Researcher: The target is a TF-B3 domain-containing protein from Populus, with this sequence: MQIFSKVLRDTDVRVRFSFPTHCLQHLDFAGNNSVDLHVKDSSGELRVIRCLKRKEDYDKPVLSKGWLKFVADYGLRVGDKVVLHREDDQNLGSQFRIEAKRRINLFGEEVWGDVTRAN

The starting design is a 90-residue minibinder: MSSRERIVKVLKRKLERKFGPVSEKFVEKVVDIFLKAVSFGKNPKKLKETIKKLNLSKKEREIIKKIAKEYKKEPGSNIDLSEVEKILNQ

Folding the sequences together gives this model.
């Protein structure tokens, strides 16, 4: 199940990922202001990425710890797209899958091609 | 009709204008190569393996090399096909 698809802005690439507020319903904070997401990336590797919200202000939840390493590992840049899925993998111990896409031009047709790990 | 099927049909018409009649199956191979170049452009070993799986004929290899040259001239061209060209010339 796709949770969201988002085109990265400068702050998303450079500092922290602005998590779509309406997608918080897919996360279980268990009364805390943060939760560590166990995410499978497109190389099949487990990643731990922290989502942080403020209990008194739900505006602008973010992906913080682990996010910029994912950006660096995949060489993500402004204009790339990130797609987050709800997807259980009991063998890996993840409940999410993340993928990245890049807009490419094929003789006047724009398509989103998969971005794989740079390293 | 899927987004992939639409792209293949549009691209088929565009390629036929420059390179003569081509099959949809051939056009799908071209699309796959371009997408793999995005995915594996900095991993020549994996890119070569992926291209070998397409079982390109000599004629297909020559047309794809011509397509790659024409792509470089297109406005908005944003895929580096240099490793693909090296592989097709081997």
């Amino acid at each position: 199940m796709q949770i969201f698809s988002k085109v990265l802005r400068d702050t998303d690439v450079r500092v922290r990922f602005s998590f779509p507020t309406h997608c918080l319903q897919h996360l279980d904070f268990a009364g805390n202001n943060s939760v560590d997401l166990h995410v499978k990336d497109s190389s099949g590797e487990l990643r731990v990425i922290r989502c942080l919200k403020r209990k008194e202000d739900y505006d602008k939840p973010v992906l913080s710890k682990g996010w910029l390493k994912f950006v660096a590992d995949y060489g993500l840049r402004v204009g790339d797209k990130v797609v987050l899925h709800r997807e259980d993998d009991q063998n890996l111990g993840s409940q999410f899958r993340i993928e990245a896409k890049r807009r490419i031009n094929l003789f006047g047709e724009e398509v989103w091609g998969d971005v794989t790990r740079a390293n | 009709m899927s987004s992939r099927e639409r792209i293949v049909k549009v691209l088929k018409r565009k390629l036929e204008r420059k390179f003569g009649p081509v099959s949809e199956k051939f056009v799908e191979k071209v699309v796959d190569i371009f997408l793999k170049a995005v995915s594996f452009g900095k991993n020549p070993k994996k890119l070569k393996e992926t291209i070998k799986k397409l079982n390109l004929s000599k004629k297909e290899r020559e047309i794809i090399k011509k397509i790659a040259k024409e792509y470089k001239k297109e406005p908005g061209s944003n895929i580096d096909l240099s490793e693909v060209e090296k592989i097709l010339n081997q």

How does it sit?

Modeller: It lies against strands and loops near the end of the target sequence. Binder Leu11, Ile67, Tyr71 and Glu74 surround target Phe107, binder Phe34 meets target Leu106, and binder Leu35, Val38 and Ile79 cover target Ile104. Binder Lys14, Ser39, Tyr71 and Asn78 hydrogen-bond to the target backbone. All structures and effects on binding here are computed, not measured.

Researcher: What does the step Arg6→Asn/Phe40→His do?

Modeller: Predicted affinity is about the same, so the start remains the current lead. Position 6 in helix 1 has no lasting target contact with either side chain, and both rings at position 40 in helix 2 merely graze target Thr116.

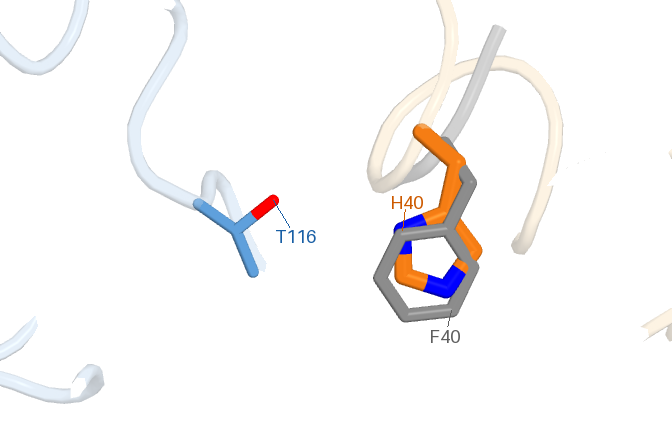
Phe40→His beside target Thr116, with the old side chain gray, the new one orange and target residues blue. Throughout, dashed lines are the polar contacts of just the one model drawn; the text goes by what most predictions agree on, which may be fewer bonds.

Researcher: And Phe34→His/Glu74→Asp?

Modeller: The pair is predicted to be tolerated, without gain, and is not kept. Histidine in helix 2 still rests on target Leu106, and the shorter acid in the loop still reaches target Phe107.

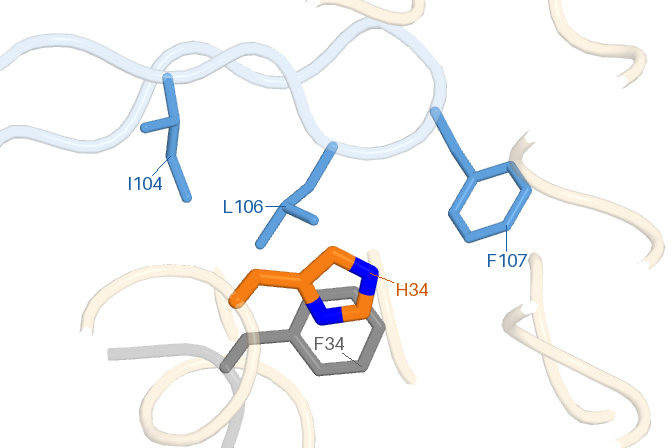
Phe34→His with target Ile104, Leu106 and Phe107.

Researcher: What about Leu11→Trp/Ser39→Asn?

Modeller: It is predicted to weaken binding. Leu11 in helix 1 touches target Phe107, and Ser39 in helix 2 hydrogen-bonds to target Asp114 and Thr116. The variant cannot be placed reliably, so crowding by the larger replacements is only a guess.

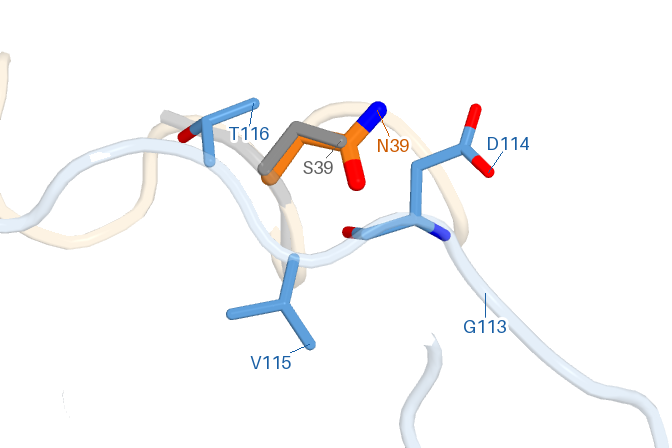
Ser39→Asn overlaid on the earlier pose, with target Gly113, Asp114, Val115 and Thr116.

Researcher: How does Asn78→Thr fare?

Modeller: It is predicted to strengthen binding and becomes the current lead. This loop position gives up its hydrogen bond to the backbone of target Arg103, and threonine finds no lasting partner. However, binder Val31, Leu35 and Phe40 gain contacts with target Val111, Arg102 and Arg117 respectively, so the benefit may come indirectly from how helix 2 settles.

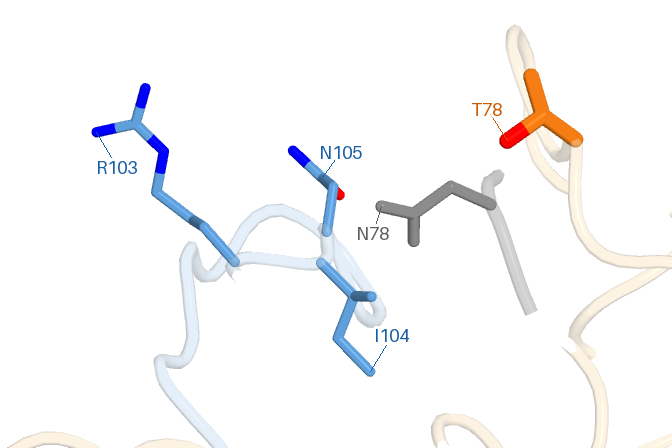
Asn78→Thr with target Arg103, Ile104 and Asn105.

Researcher: What happens with Phe40→Tyr?

Modeller: Predicted affinity is lower. In the current lead, Phe40 lies against target Thr116, Arg117 and Ala118, whereas tyrosine only skims Thr116. The new contacts of binder Val31 and Leu35 also go. The added hydroxyl may fit this arrangement poorly.

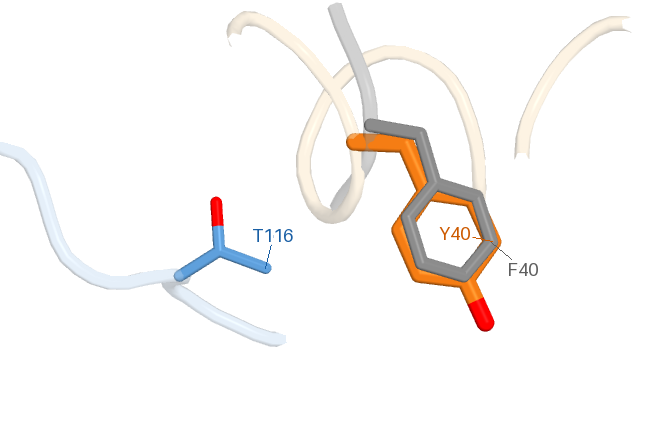
Phe40→Tyr beside target Thr116, with the old binder overlaid on the new pose.

Researcher: And Phe34→Val/Val38→Leu?

Modeller: This is expected to be a weaker binder. In helix 2, Leu38 extends valine's contact with target Arg102 to Ile104 and Gly113, while Val34 still meets target Leu106. Binder Arg4, Val31 and Leu35 lose contacts. Either the missing ring or the added bulk could be responsible.

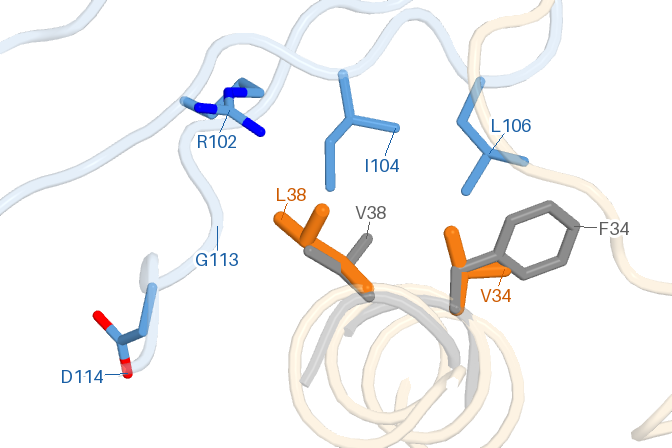
Phe34→Val/Val38→Leu near target Arg102, Ile104 and Leu106, with the old binder overlaid on the new pose.

Researcher: What does Lys14→Ala do?

Modeller: It is computed to be neutral, and the current lead stays. This helix 1 lysine forms a salt bridge with target Glu109 and hydrogen-bonds to the backbone of target Phe107; alanine simply touches Phe107. The binder shifts, and new contacts, including binder Ser3 with target Lys101, may compensate.

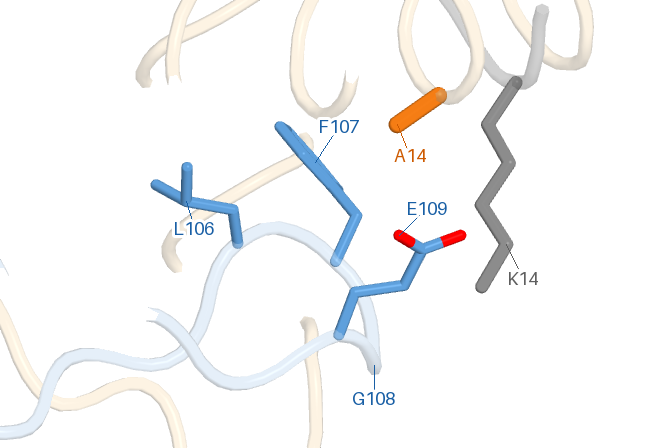
Lys14→Ala with target Leu106, Phe107, Gly108 and Glu109.

Researcher: How about Val38→Tyr/Glu74→Ile?

Modeller: The pair is computed to be unfavorable. Tyr38 reaches beyond target Arg102 to Ile104 and Gly113, and Ile74 keeps glutamate's contact with target Phe107. But the binder moves, and its Leu11 leaves target Leu106 and Glu109. Accommodating the rigid ring may cost contacts elsewhere, though neither edit is isolated.

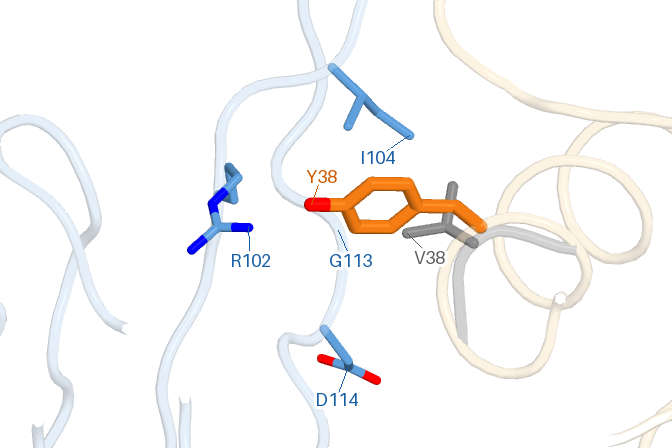
Val38→Tyr near target Arg102, Ile104 and Gly113, with the old binder overlaid on the new pose.

Researcher: And Glu83→Lys?

Modeller: It is predicted to be severely damaging. Glu83 in helix 5 has no persistent target contact, yet reversing its charge leaves no dependable model of the complex. The contacts do not explain this.

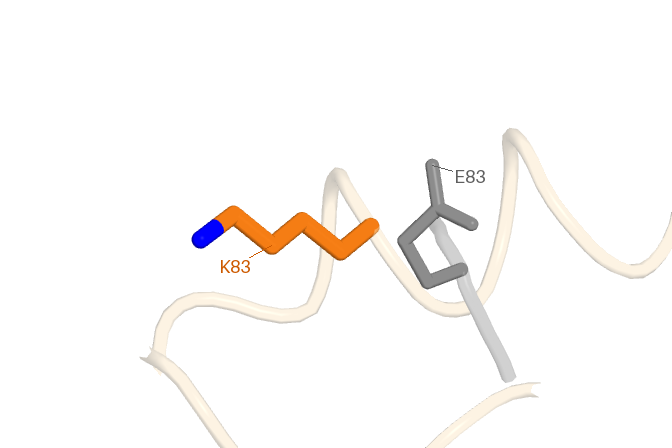
Glu83→Lys, with no target residue close enough to draw.

Researcher: What comes of Leu11→Trp/Glu70→Tyr?

Modeller: Predicted affinity is far lower. In the current lead, Leu11 sits against target Leu106 and Glu109, and Glu70 in helix 4 against target Phe107. The variant's placement is uncertain, as in the earlier Trp11 pair. That suggests tryptophan is too bulky here, although both cases include another edit.

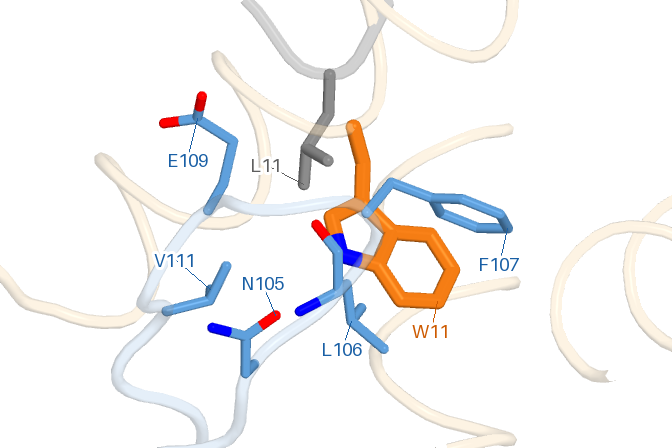
Leu11→Trp overlaid on the earlier pose, near target Leu106, Phe107 and Glu109.

Researcher: What about Val31→Ala/Thr78→Asp?

Modeller: This is predicted to be advantageous, and both edits enter the current lead. Unlike threonine, Asp78 lies against target Ile104 and Asn105 and hydrogen-bonds to the Asn105 backbone. Position 31 in helix 2 loses its contact with target Val111. The pose changes, bringing binder Ile7 and Val10 onto target Leu106 and breaking binder Lys14's salt bridge. Anchoring the loop plausibly helps, but the smaller alanine may contribute too.

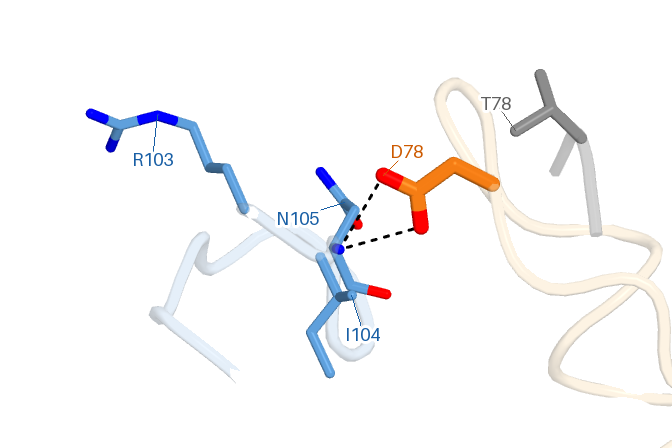
Thr78→Asp with target Arg103, Ile104 and Asn105.

Researcher: And Lys18→Met/Val38→Met?

Modeller: This is expected to be a much stronger binder and becomes the current lead. Where Val38 meets only target Arg102, Met38 also reaches target Ile104, Gly113 and Val115. Position 18 in helix 1 lets go of target Phe107, while binder Phe34 gains it, and binder Lys36 and Phe40 settle on target Thr116. Flexible, unbranched methionine may follow this surface better than leucine or tyrosine, though the partner edits and backgrounds differ.

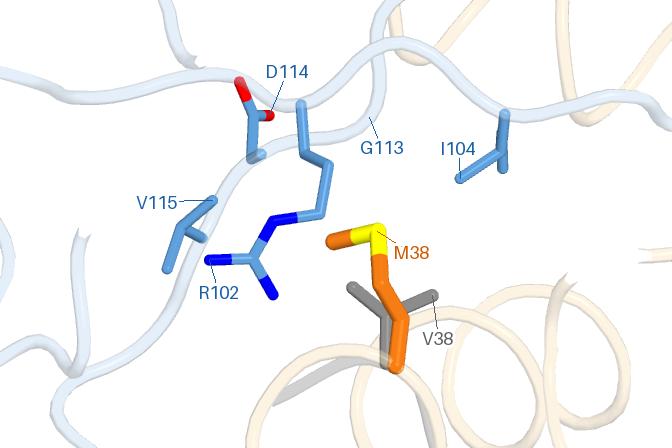
Val38→Met with target Arg102, Ile104, Gly113 and Val115.

Researcher: How does Lys46→Gln/Gly76→Met fare?

Modeller: It is predicted to weaken binding greatly. Lys46 in helix 3 hydrogen-bonds to the backbone of target Arg117 and Ala118; the shorter, neutral glutamine holds neither. Binder Lys36 and Phe40 also leave target Thr116. Loop position 76 only brushes target Asn105 either way, so the lost lysine is a likely cause, though replacing glycine could strain the loop.

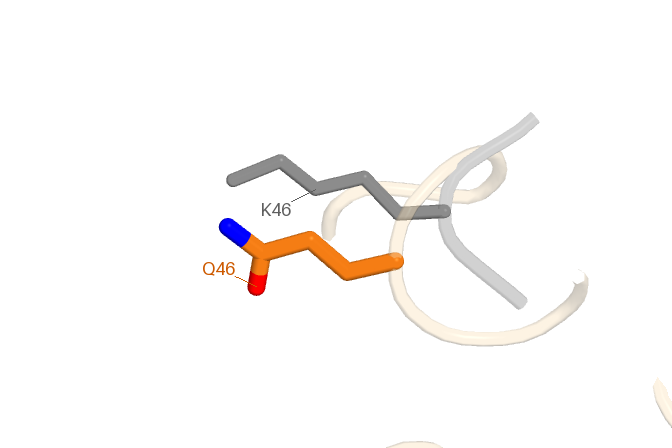
Lys46→Gln, with the old binder overlaid on the new pose and no target residue close enough to draw.

Researcher: What does Asp78→Glu do?

Modeller: It is computed to be unfavorable. Glutamate forms a salt bridge with target Arg77 but abandons aspartate's contacts with target Ile104 and Asn105. Binder Lys46 also loses its bond to target Arg117. Since the charge is unchanged, side-chain length appears to matter.

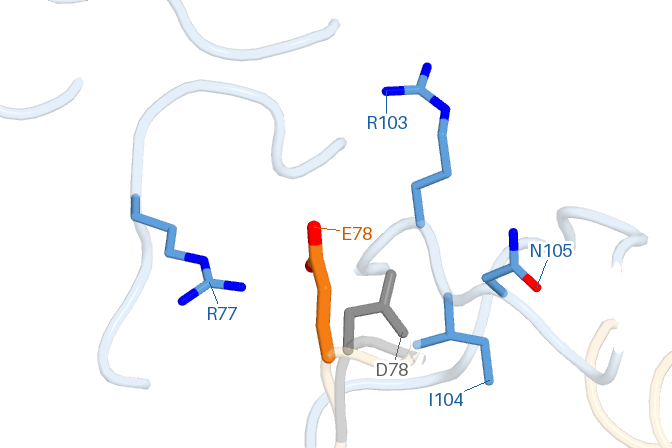
Asp78→Glu with target Arg77, Arg103, Ile104 and Asn105.

Researcher: And Arg6→Phe/Lys14→Leu?

Modeller: Predicted affinity is much lower. Binder Arg6 now forms a salt bridge with target Glu109 and touches target Val111, while binder Lys14 leans on target Phe107. No trustworthy pose emerges for the variant. Removing positive charges near the target's glutamate may be costly here, although each position accepts an edit in earlier designs.

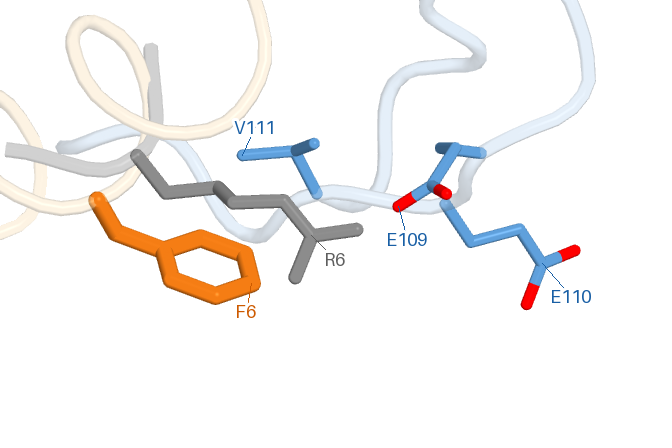
Arg6→Phe with target Glu109, Glu110 and Val111.

Researcher: What about Ser3→Tyr/Phe34→Met?

Modeller: This is expected to be a far weaker binder. In helix 1, Tyr3 spreads over target Ile104, Val111, Trp112 and Gly113 but lacks serine's hydrogen bond to target Lys101. Met34 keeps target Leu106 and loses Phe107. The binder shifts, taking its Leu35 and Met38 off target Gly113, so tyrosine may be displacing useful contacts, with the lost ring at 34 perhaps adding to the cost.

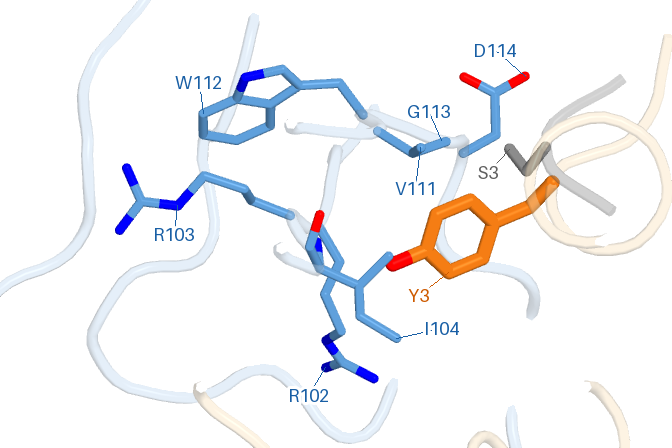
Ser3→Tyr near target Ile104, Val111, Trp112 and Gly113, with the old binder overlaid on the new pose.

Researcher: How about Leu35→Val/Tyr71→Leu?

Modeller: It is predicted to be very damaging. Leu35 in helix 2 rests on target Gly113, whereas the shorter valine only grazes target Asp114. In helix 4, Leu71 still meets target Leu106 and Phe107 but cannot supply tyrosine's hydrogen bond to the target Asn105 backbone. Either loss could matter.

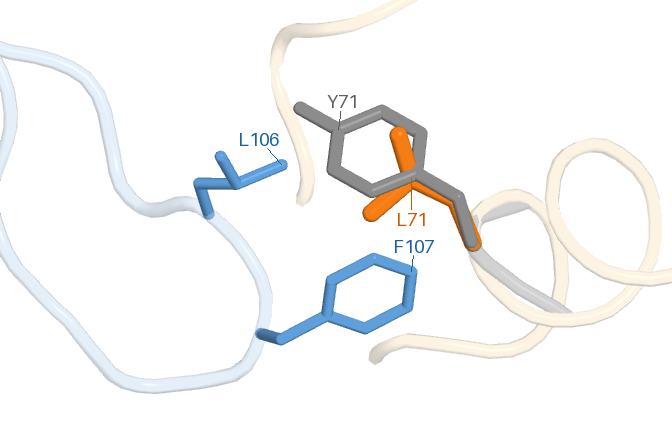
Tyr71→Leu near target Leu106 and Phe107, with the old binder overlaid on the new pose.

Researcher: Which design is best overall?

Modeller: The one carrying Lys18→Met/Val31→Ala/Val38→Met/Asn78→Asp relative to the start. Its predicted affinity is far higher, and its interface is modelled with confidence. Its sequence is: MSSRERIVKVLKRKLERMFGPVSEKFVEKVADIFLKAMSFGKNPKKLKETIKKLNLSKKEREIIKKIAKEYKKEPGSDIDLSEVEKILNQ

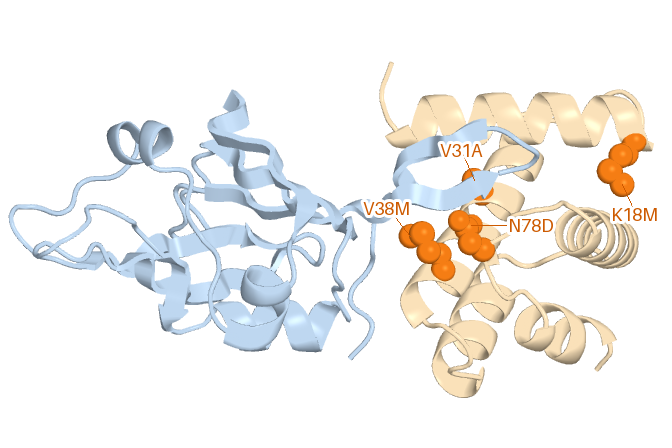
The whole final complex, with the target pale blue, the binder pale orange and side chains that differ from the start as orange spheres.

Researcher: So what does this target want from a binder?

Modeller: The predictions favor nonpolar cover for target Ile104, Leu106 and Phe107, supplied by binder Ile7, Val10, Leu11, Phe34, Ile67, Tyr71 and Ile79, with a flexible methionine at 38 reaching target Val115. Around that patch they favor polar groups that meet the target backbone: a short aspartate at 78 and tyrosine at 71 for Asn105, serine at 39 for Thr116, and a long lysine at 46 for Arg117 and Ala118. In helix 1, a small Ser3 suits target Lys101, and positive Arg6 and Arg13 pair with target Glu109.

They disfavor tyrosine at binder position 40, glutamate at 78 and lysine at 83. Paired edits also caution, less directly, against large rings at 3, 11 and 38, shortening Leu35, and stripping positive charge from 46 or from 6 and 14 together. Extra contacts at one position appear to help only when the rest of the interface can accommodate them.